# Reading a two-helix binder against L-threonylcarbamoyladenylate synthase

The target is L-threonylcarbamoyladenylate synthase from Francisellaceae.

Target sequence: MLTKDLNKIIGEITEDNVVSIPTDTVYGLSCNISKAAVAKVINLKKRDSSKGFIIISHDHKHLLKYADTTKLSNEQINKISSKQAQPTTWIVPGKKDIQWLTGDKTTIAIRLVTTEIVTYICENINDAIISTSANISGKDFINNAKSISKTFDNIYVLETEVRSSQPSRIIDIISGQQYR

Starting binder sequence: NERQERLYLRNMVRIRFKTVRENLQYLRQALREFREQLREFRRSGGGGGGSEERRKFREALRTLIDNFADFPFYRAEFLEALRRFRRFLRENQ

Predicted starting complex, target first:
Amino acid sequence: MLTKDLNKIIGEITEDNVVSIPTDTVYGLSCNISKAAVAKVINLKKRDSSKGFIIISHDHKHLLKYADTTKLSNEQINKISSKQAQPTTWIVPGKKDIQWLTGDKTTIAIRLVTTEIVTYICENINDAIISTSANISGKDFINNAKSISKTFDNIYVLETEVRSSQPSRIIDIISGQQYR
Amino acid sequence: NERQERLYLRNMVRIRFKTVRENLQYLRQALREFREQLREFRRSGGGGGGSEERRKFREALRTLIDNFADFPFYRAEFLEALRRFRRFLRENQ
């Protein structure tokens, strides 16, 4: 279902429903950081788990509340809180109460995203959101609102002009290992 | 519609301004921490201090530099939101 109304998108997120919005990279599937909402994303993508789902916000405080900052230096906290030259997803230690999202892993993926849409949403909900690629498991991602709306039934897709973009880098904050 | 777009654009100005204020607070905090670590660095004999004191000083300096670099970015986002809202008001009287 296509919409241009950000307040409709916010309403769906707060009701633990799945939406599709553009980010600083490509269109993705997004939801509240809750077990109920994440389960709906897993089902829509025909996946086994939430492995590889990321947490995004414009406000680093929303991101850091899920990170185990006791395992990070001040320099590492500053780096994940700062604007990067290109979109960057940090793999960081996660708090125990978010480990339901990561399964057997002790890390989470976070990205600072200051685009207007993500900023407006996360400011209004006063929290970060889940983001994942808009694809059925094993298929290429979809980066336009109309095709996403045809592929994923019963979700609202924010209709806007999309500029072509590339996926983010993925870097482990502790080791410095770049996975992409 | 015009009313929804006006509200959205006005809210974006408010949100971006709030972000600028918060980042100014972070910059002030980074400056205070840098000043403290500079004092500690000087008490430990300057560049010849222990590895921990040197590390803390370098860390505080890096944080200050990053906050200075971040602030113009957030200022630019605020000015763009303001420009868009003022343009909208002009075009829709």

Every structure and outcome below is a computed prediction; none has been tested at the bench.

## Near E116 and T114 of the target

Explain what R84Y, a mutation in the binder's helix 2, does to the binding of the starting design, which serves as the first template.

Prediction: It impairs binding severely, so the template stays as it is. In the template, the binder's R84 forms a salt bridge with the target's E116. The variant has no confidently predicted placement, so its new contacts cannot be read. A likely reason is that tyrosine has no positive charge to offer E116.

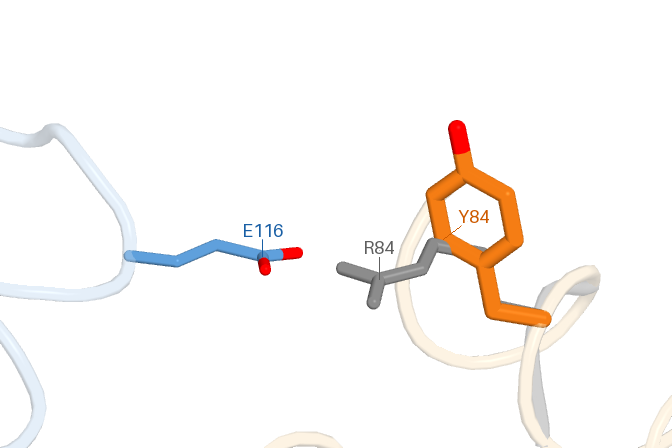
R84Y laid onto the earlier design's pose, with the old side chain in gray, the new one in orange and the target's E116 in blue. Here and below, any dashes link polar atoms that lie close in one sampled model; the text follows the consensus of the predictions, so the two can differ.

Evaluate how R16P, in the binder's helix 1, compares with the template.

Prediction: It probably underperforms the template by a wide margin and is not carried forward. The side chain of the binder's R16 hydrogen-bonds to the backbone of the target's T114 and also to T119. The model finds no reliable pose for the variant. Proline's small, nonpolar side chain cannot make those hydrogen bonds, which probably contributes to the loss.

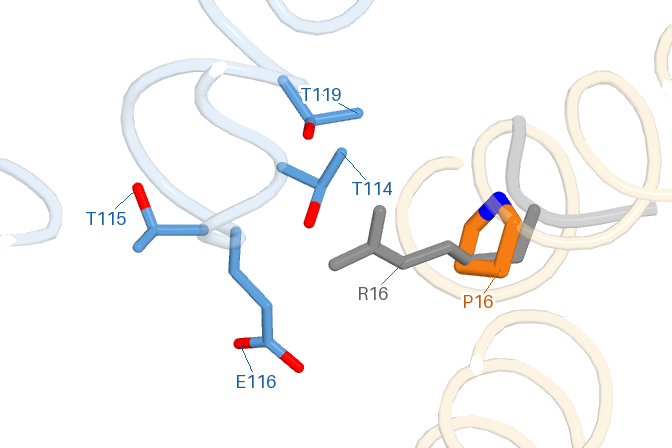
R16P laid onto the earlier design's pose, with the target's T114, T115, E116 and T119.

## Around N74, N78 and H58 of the target

After the E59D mutation in the binder's helix 2, does binding go down?

Prediction: No, it goes up, and E59D becomes part of the template. Yet the contacts do not explain why. The binder's E59 touches the target's N74 and E75 and hydrogen-bonds to their backbone, while D59 holds no lasting contact. Nearby, the binder's T63 gains a hydrogen bond to the target's N78 as D66 loses its own.

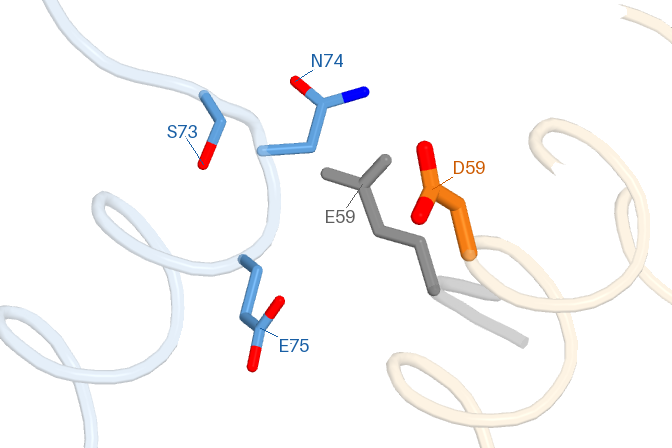
E59D, with the target's S73, N74 and E75.

Explain what T19Q, in the binder's helix 1, does to the binding of the template.

Prediction: It leaves binding roughly unchanged, and the template is kept. T19 has no steady contact with the target, and Q19 only grazes the target's H58 and T119. Other contacts shift: the binder's R16 loses its hydrogen bond to T119, D70 loses one to S82, and D66 gains one to N78. The longer polar side chain seems to add little of its own.

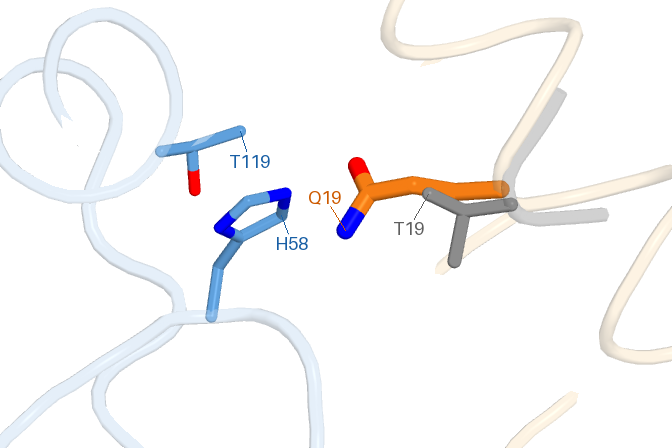
T19Q, with the target's H58 and T119.

Evaluate how T63I, in the binder's helix 2, compares with the template.

Prediction: It probably outperforms the template and replaces it. T63 hydrogen-bonds to the target's N78; I63 gives up that bond but rests against N74, E75 and N78. The binder's D66 and N67 now hydrogen-bond to N78 as well. A plausible reading is that the larger, greasier side chain fills more space here while its neighbors meet N78's need for polar partners.

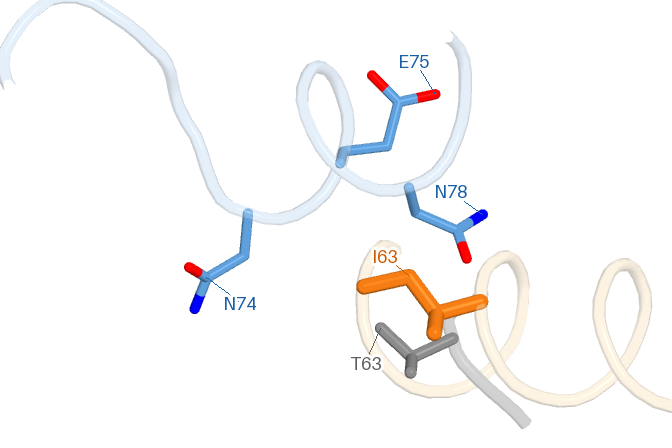
T63I, with the target's N74, E75 and N78.

After L7I in the binder's helix 1 and N67K in its helix 2 are made together, does binding go down?

Prediction: No, it goes up, and both mutations are carried forward. Position 7 touches nothing on the target before or after. N67 hydrogen-bonds to the target's N78, whereas K67 reaches both N78 and S81. Elsewhere, the binder's M12 gains contact with T119 and D70 loses its hydrogen bond to S82. Lysine's longer polar side chain may help, but the two mutations were never separated, so neither can claim the gain.

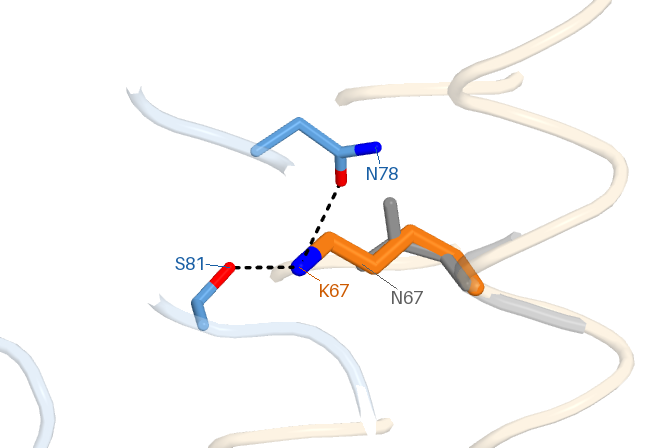
N67K, with the target's N78 and S81.

## Near T114 and Y120 of the target

Explain what E77V, in the binder's helix 2, does to the binding of the template.

Prediction: It impairs binding severely, and the template stands. The binder's E77 hydrogen-bonds to the target's T114. With valine, the model cannot settle on a trustworthy pose. Valine's nonpolar side chain cannot form that hydrogen bond, which is the likeliest visible cause.

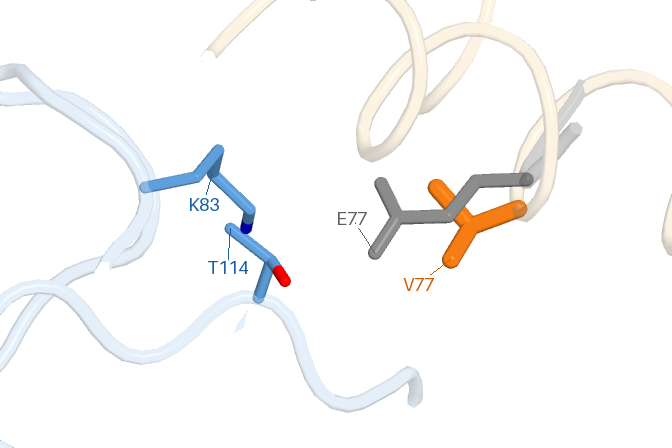
E77V laid onto the earlier design's pose, with the target's K83 and T114.

Evaluate how I15S, in the binder's helix 1, compares with the template.

Prediction: It probably underperforms the template by a wide margin, and it is dropped. The binder's I15 lies against the target's Y120 and E123. The variant's placement is too uncertain to show what S15 does instead. Serine is smaller and more polar, so it probably covers Y120 poorly.

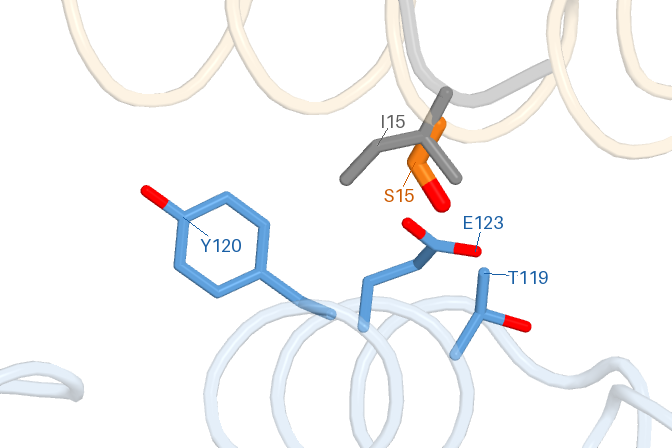
I15S laid onto the earlier design's pose, with the target's T119, Y120 and E123.

## Around K83 of the target

After the A76Q mutation in the binder's helix 2, does binding go down?

Prediction: No, it stays about level, and the template is unchanged. Neither A76 nor Q76 has a steady contact with the target. A larger, polar side chain is apparently tolerated where it meets no target residue.

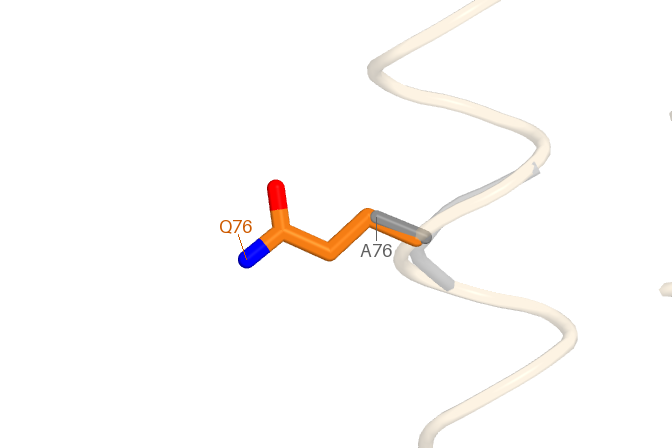
A76Q, with no target residue close enough to be drawn.

Explain what Y74E, also in the binder's helix 2, does to the binding of the template.

Prediction: It impairs binding severely, and the template is kept. The binder's Y74 lies against the target's K83, while E74 makes no steady contact. The damage spreads: the binder's D70 loses its contacts with K83, and K67 loses its hydrogen bond to S81. Glutamate's charge is opposite to that of K83, but this evidently does not make up for the lost aromatic surface.

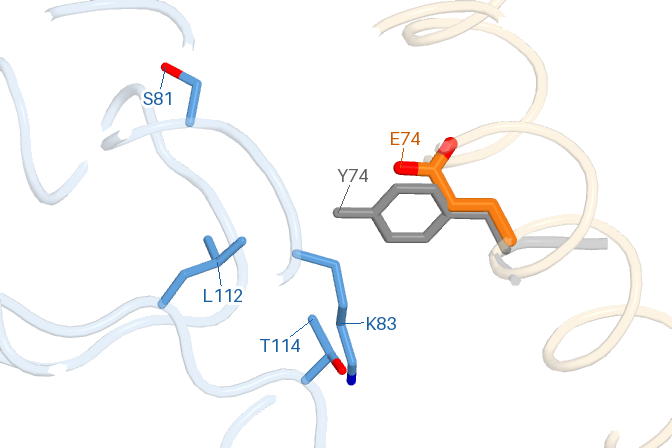
Y74E, with the target's S81, K83, L112 and T114.

## Helix 2 of the binder, from D59 to E80

Evaluate how D59E compares with the template, in which position 59 already carries aspartate.

Prediction: It probably matches the template, which stays in place. The binder's D59 touches the target's E75, and E59 makes only light contact with S73, N74 and E75. The two side chains share a charge and differ little in size, which fits the even result. The earlier gain from E59D is therefore not simply undone by reversing it in this changed template.

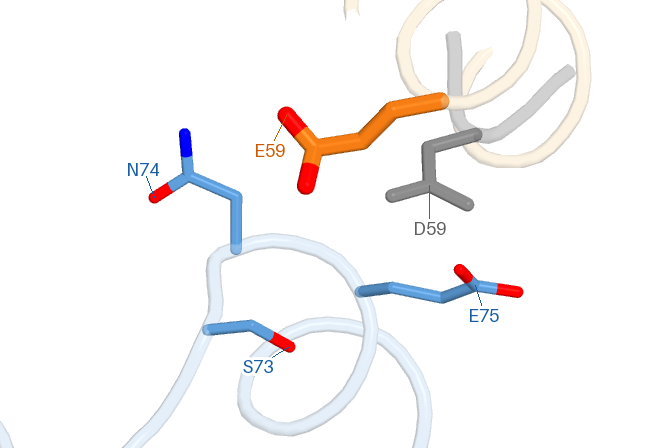
D59E, with the target's S73, N74 and E75.

After the E80R mutation, does binding go down?

Prediction: No, it stays about level, and the mutation is not adopted. Position 80 has no steady target contact with either residue, so reversing its charge probably matters little. Small gains appear elsewhere, with the binder's R16 touching T119 and F73 touching T114, but they bring no clear benefit.

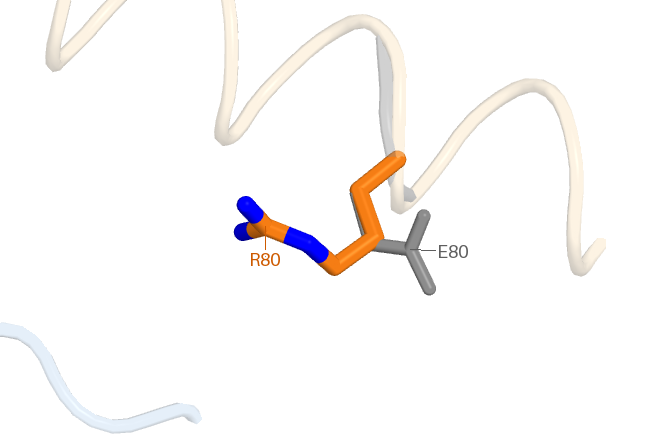
E80R, with no target residue close enough to be drawn.

Explain what F68R does to the binding of the template.

Prediction: It leaves binding roughly unchanged, and the template remains. Neither F68 nor R68 meets the target steadily. The binder's M12 loses its contact with T119, with no clear cost. Trading an aromatic residue for a charged one seems acceptable at this position, away from the target.

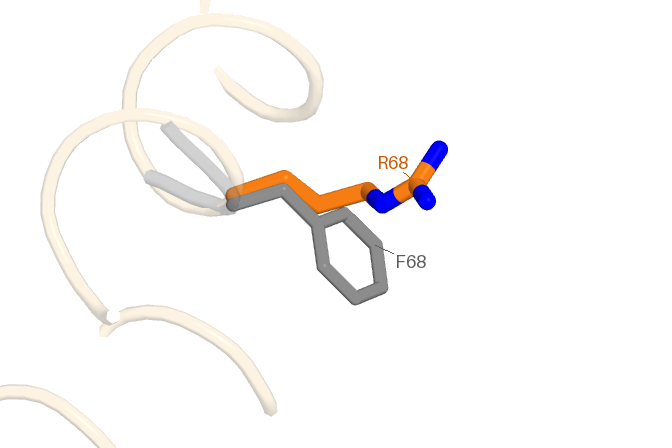
F68R, with no target residue close enough to be drawn.

## Both helices, from R3 to F73

Evaluate how R3E, near the start of the binder's helix 1, compares with the template.

Prediction: It probably matches the template, which is retained. Neither residue has a steady contact with the target, so the reversed charge appears to have no close partner to attract or repel.

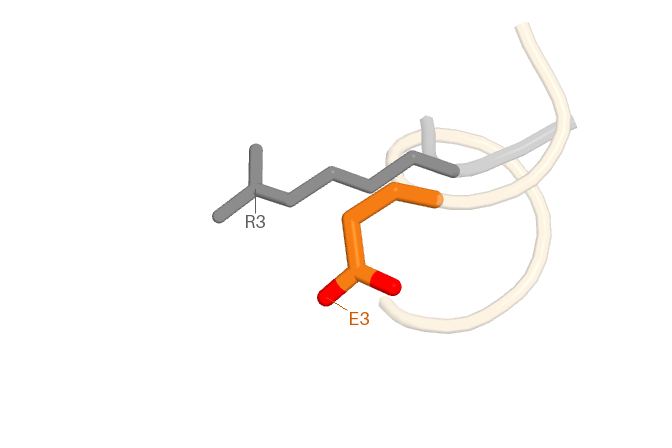
R3E, with no target residue close enough to be drawn.

After the D66E mutation in the binder's helix 2, does binding go down?

Prediction: No, it stays about level, and the template keeps D66. Both acids hydrogen-bond to the target's N78. E66 also comes close to the target's E75, a pairing of like charges. The preserved hydrogen bond probably explains why so little changes.

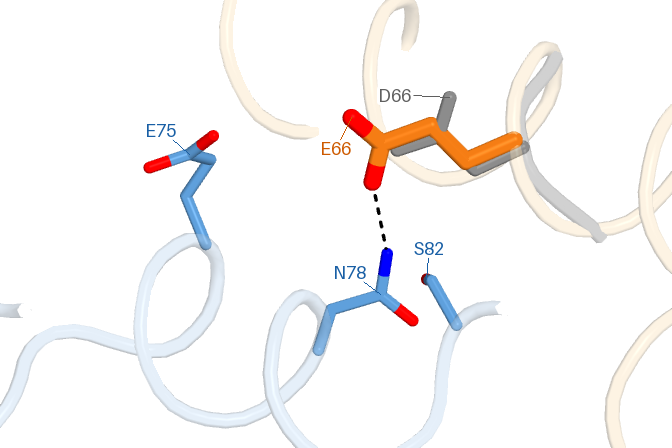
D66E, with the target's E75, N78 and S82.

Explain what R16F, in the binder's helix 1, does to the binding of the template.

Prediction: It impairs binding severely and is rejected. The binder's R16 again hydrogen-bonds to T119 and to the backbone of T114, and the variant again lacks a dependable pose. Phenylalanine is large but nonpolar, so, like proline, it cannot replace those bonds; size alone does not seem to be enough.

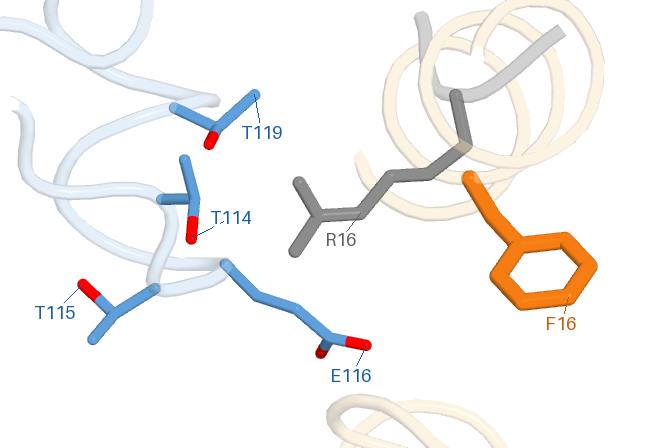
R16F, with the target's T114, T115, E116 and T119.

Evaluate how F73Y, in the binder's helix 2, compares with the template.

Prediction: It probably matches the template, which is left as it is. F73 and Y73 both lie against the target's K83. Keeping the aromatic ring probably preserves what matters, and the added hydroxyl gains no new contact.

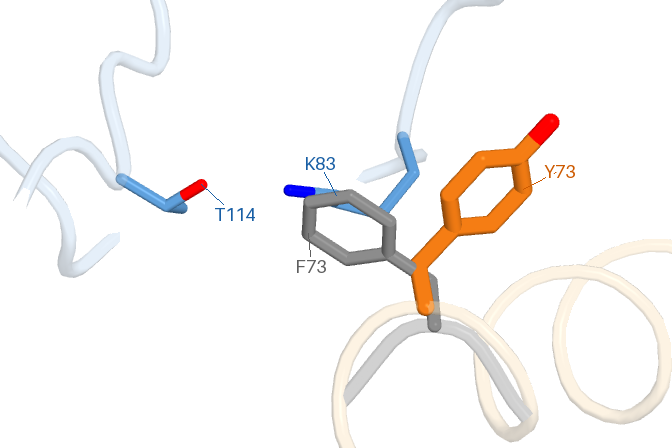
F73Y, with the target's K83 and T114.

After the Q4E mutation in the binder's helix 1, does binding go down?

Prediction: No, it stays about level, and Q4 is kept. The binder's Q4 hydrogen-bonds to the target's D5, whereas E4 places a like charge near it. That looks unfavorable, yet the predicted cost is negligible, so this contact probably contributes little.

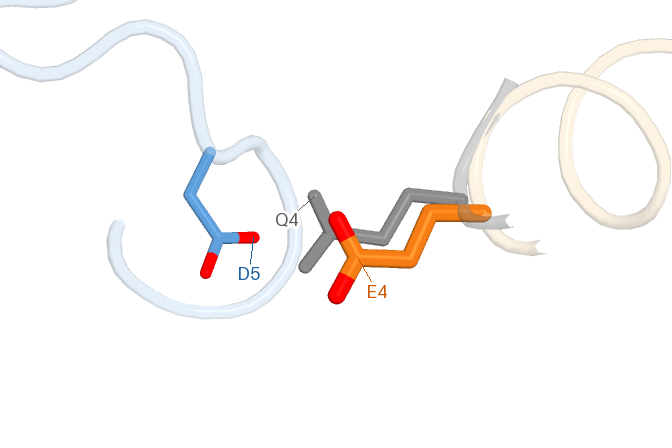
Q4E, with the target's D5.

## The complete interface

The best design combines E59D, T63I, L7I and N67K, and is predicted to bind far better than the starting design.

Final binder sequence: NERQERIYLRNMVRIRFKTVRENLQYLRQALREFREQLREFRRSGGGGGGSEERRKFRDALRILIDKFADFPFYRAEFLEALRRFRRFLRENQ

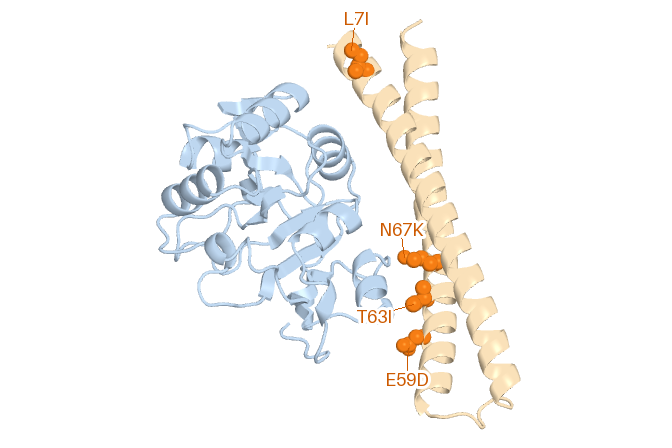
The whole final complex, with the target in pale blue, the binder in pale orange and the side chains that differ from the start as orange spheres.

## What this target wants from a binder

The predictions favor keeping a polar, charged core. On the binder, R16 serves T114 and T119, E77 serves T114, and R84 pairs with E116. Every replacement tried at these positions removed the charge and was predicted to be far worse, so nonpolar substitutes at 16 and 77, and tyrosine at 84, are best avoided.

Beside that core, the target's Y120 favors a greasy side chain such as I15 rather than a small polar one. K83 favors aromatic neighbors: phenylalanine and tyrosine both suit position 73, while glutamate at 74 is predicted to be costly.

Around N74 and N78, isoleucine at 63 is favored over threonine, with an acid at 66 to hydrogen-bond to N78. Lysine at 67 is promising, though its effect was never separated from that of L7I. Either acid seems workable at 59, for reasons the contacts leave open.

Positions 3, 68, 76 and 80 tolerate the changes tried and offer little obvious leverage. Other contacts, such as the binder's Y8 with L6 and Y120, K18 with E123, and Y26 with H60 and K61, look sensible but were never varied, so their importance remains open.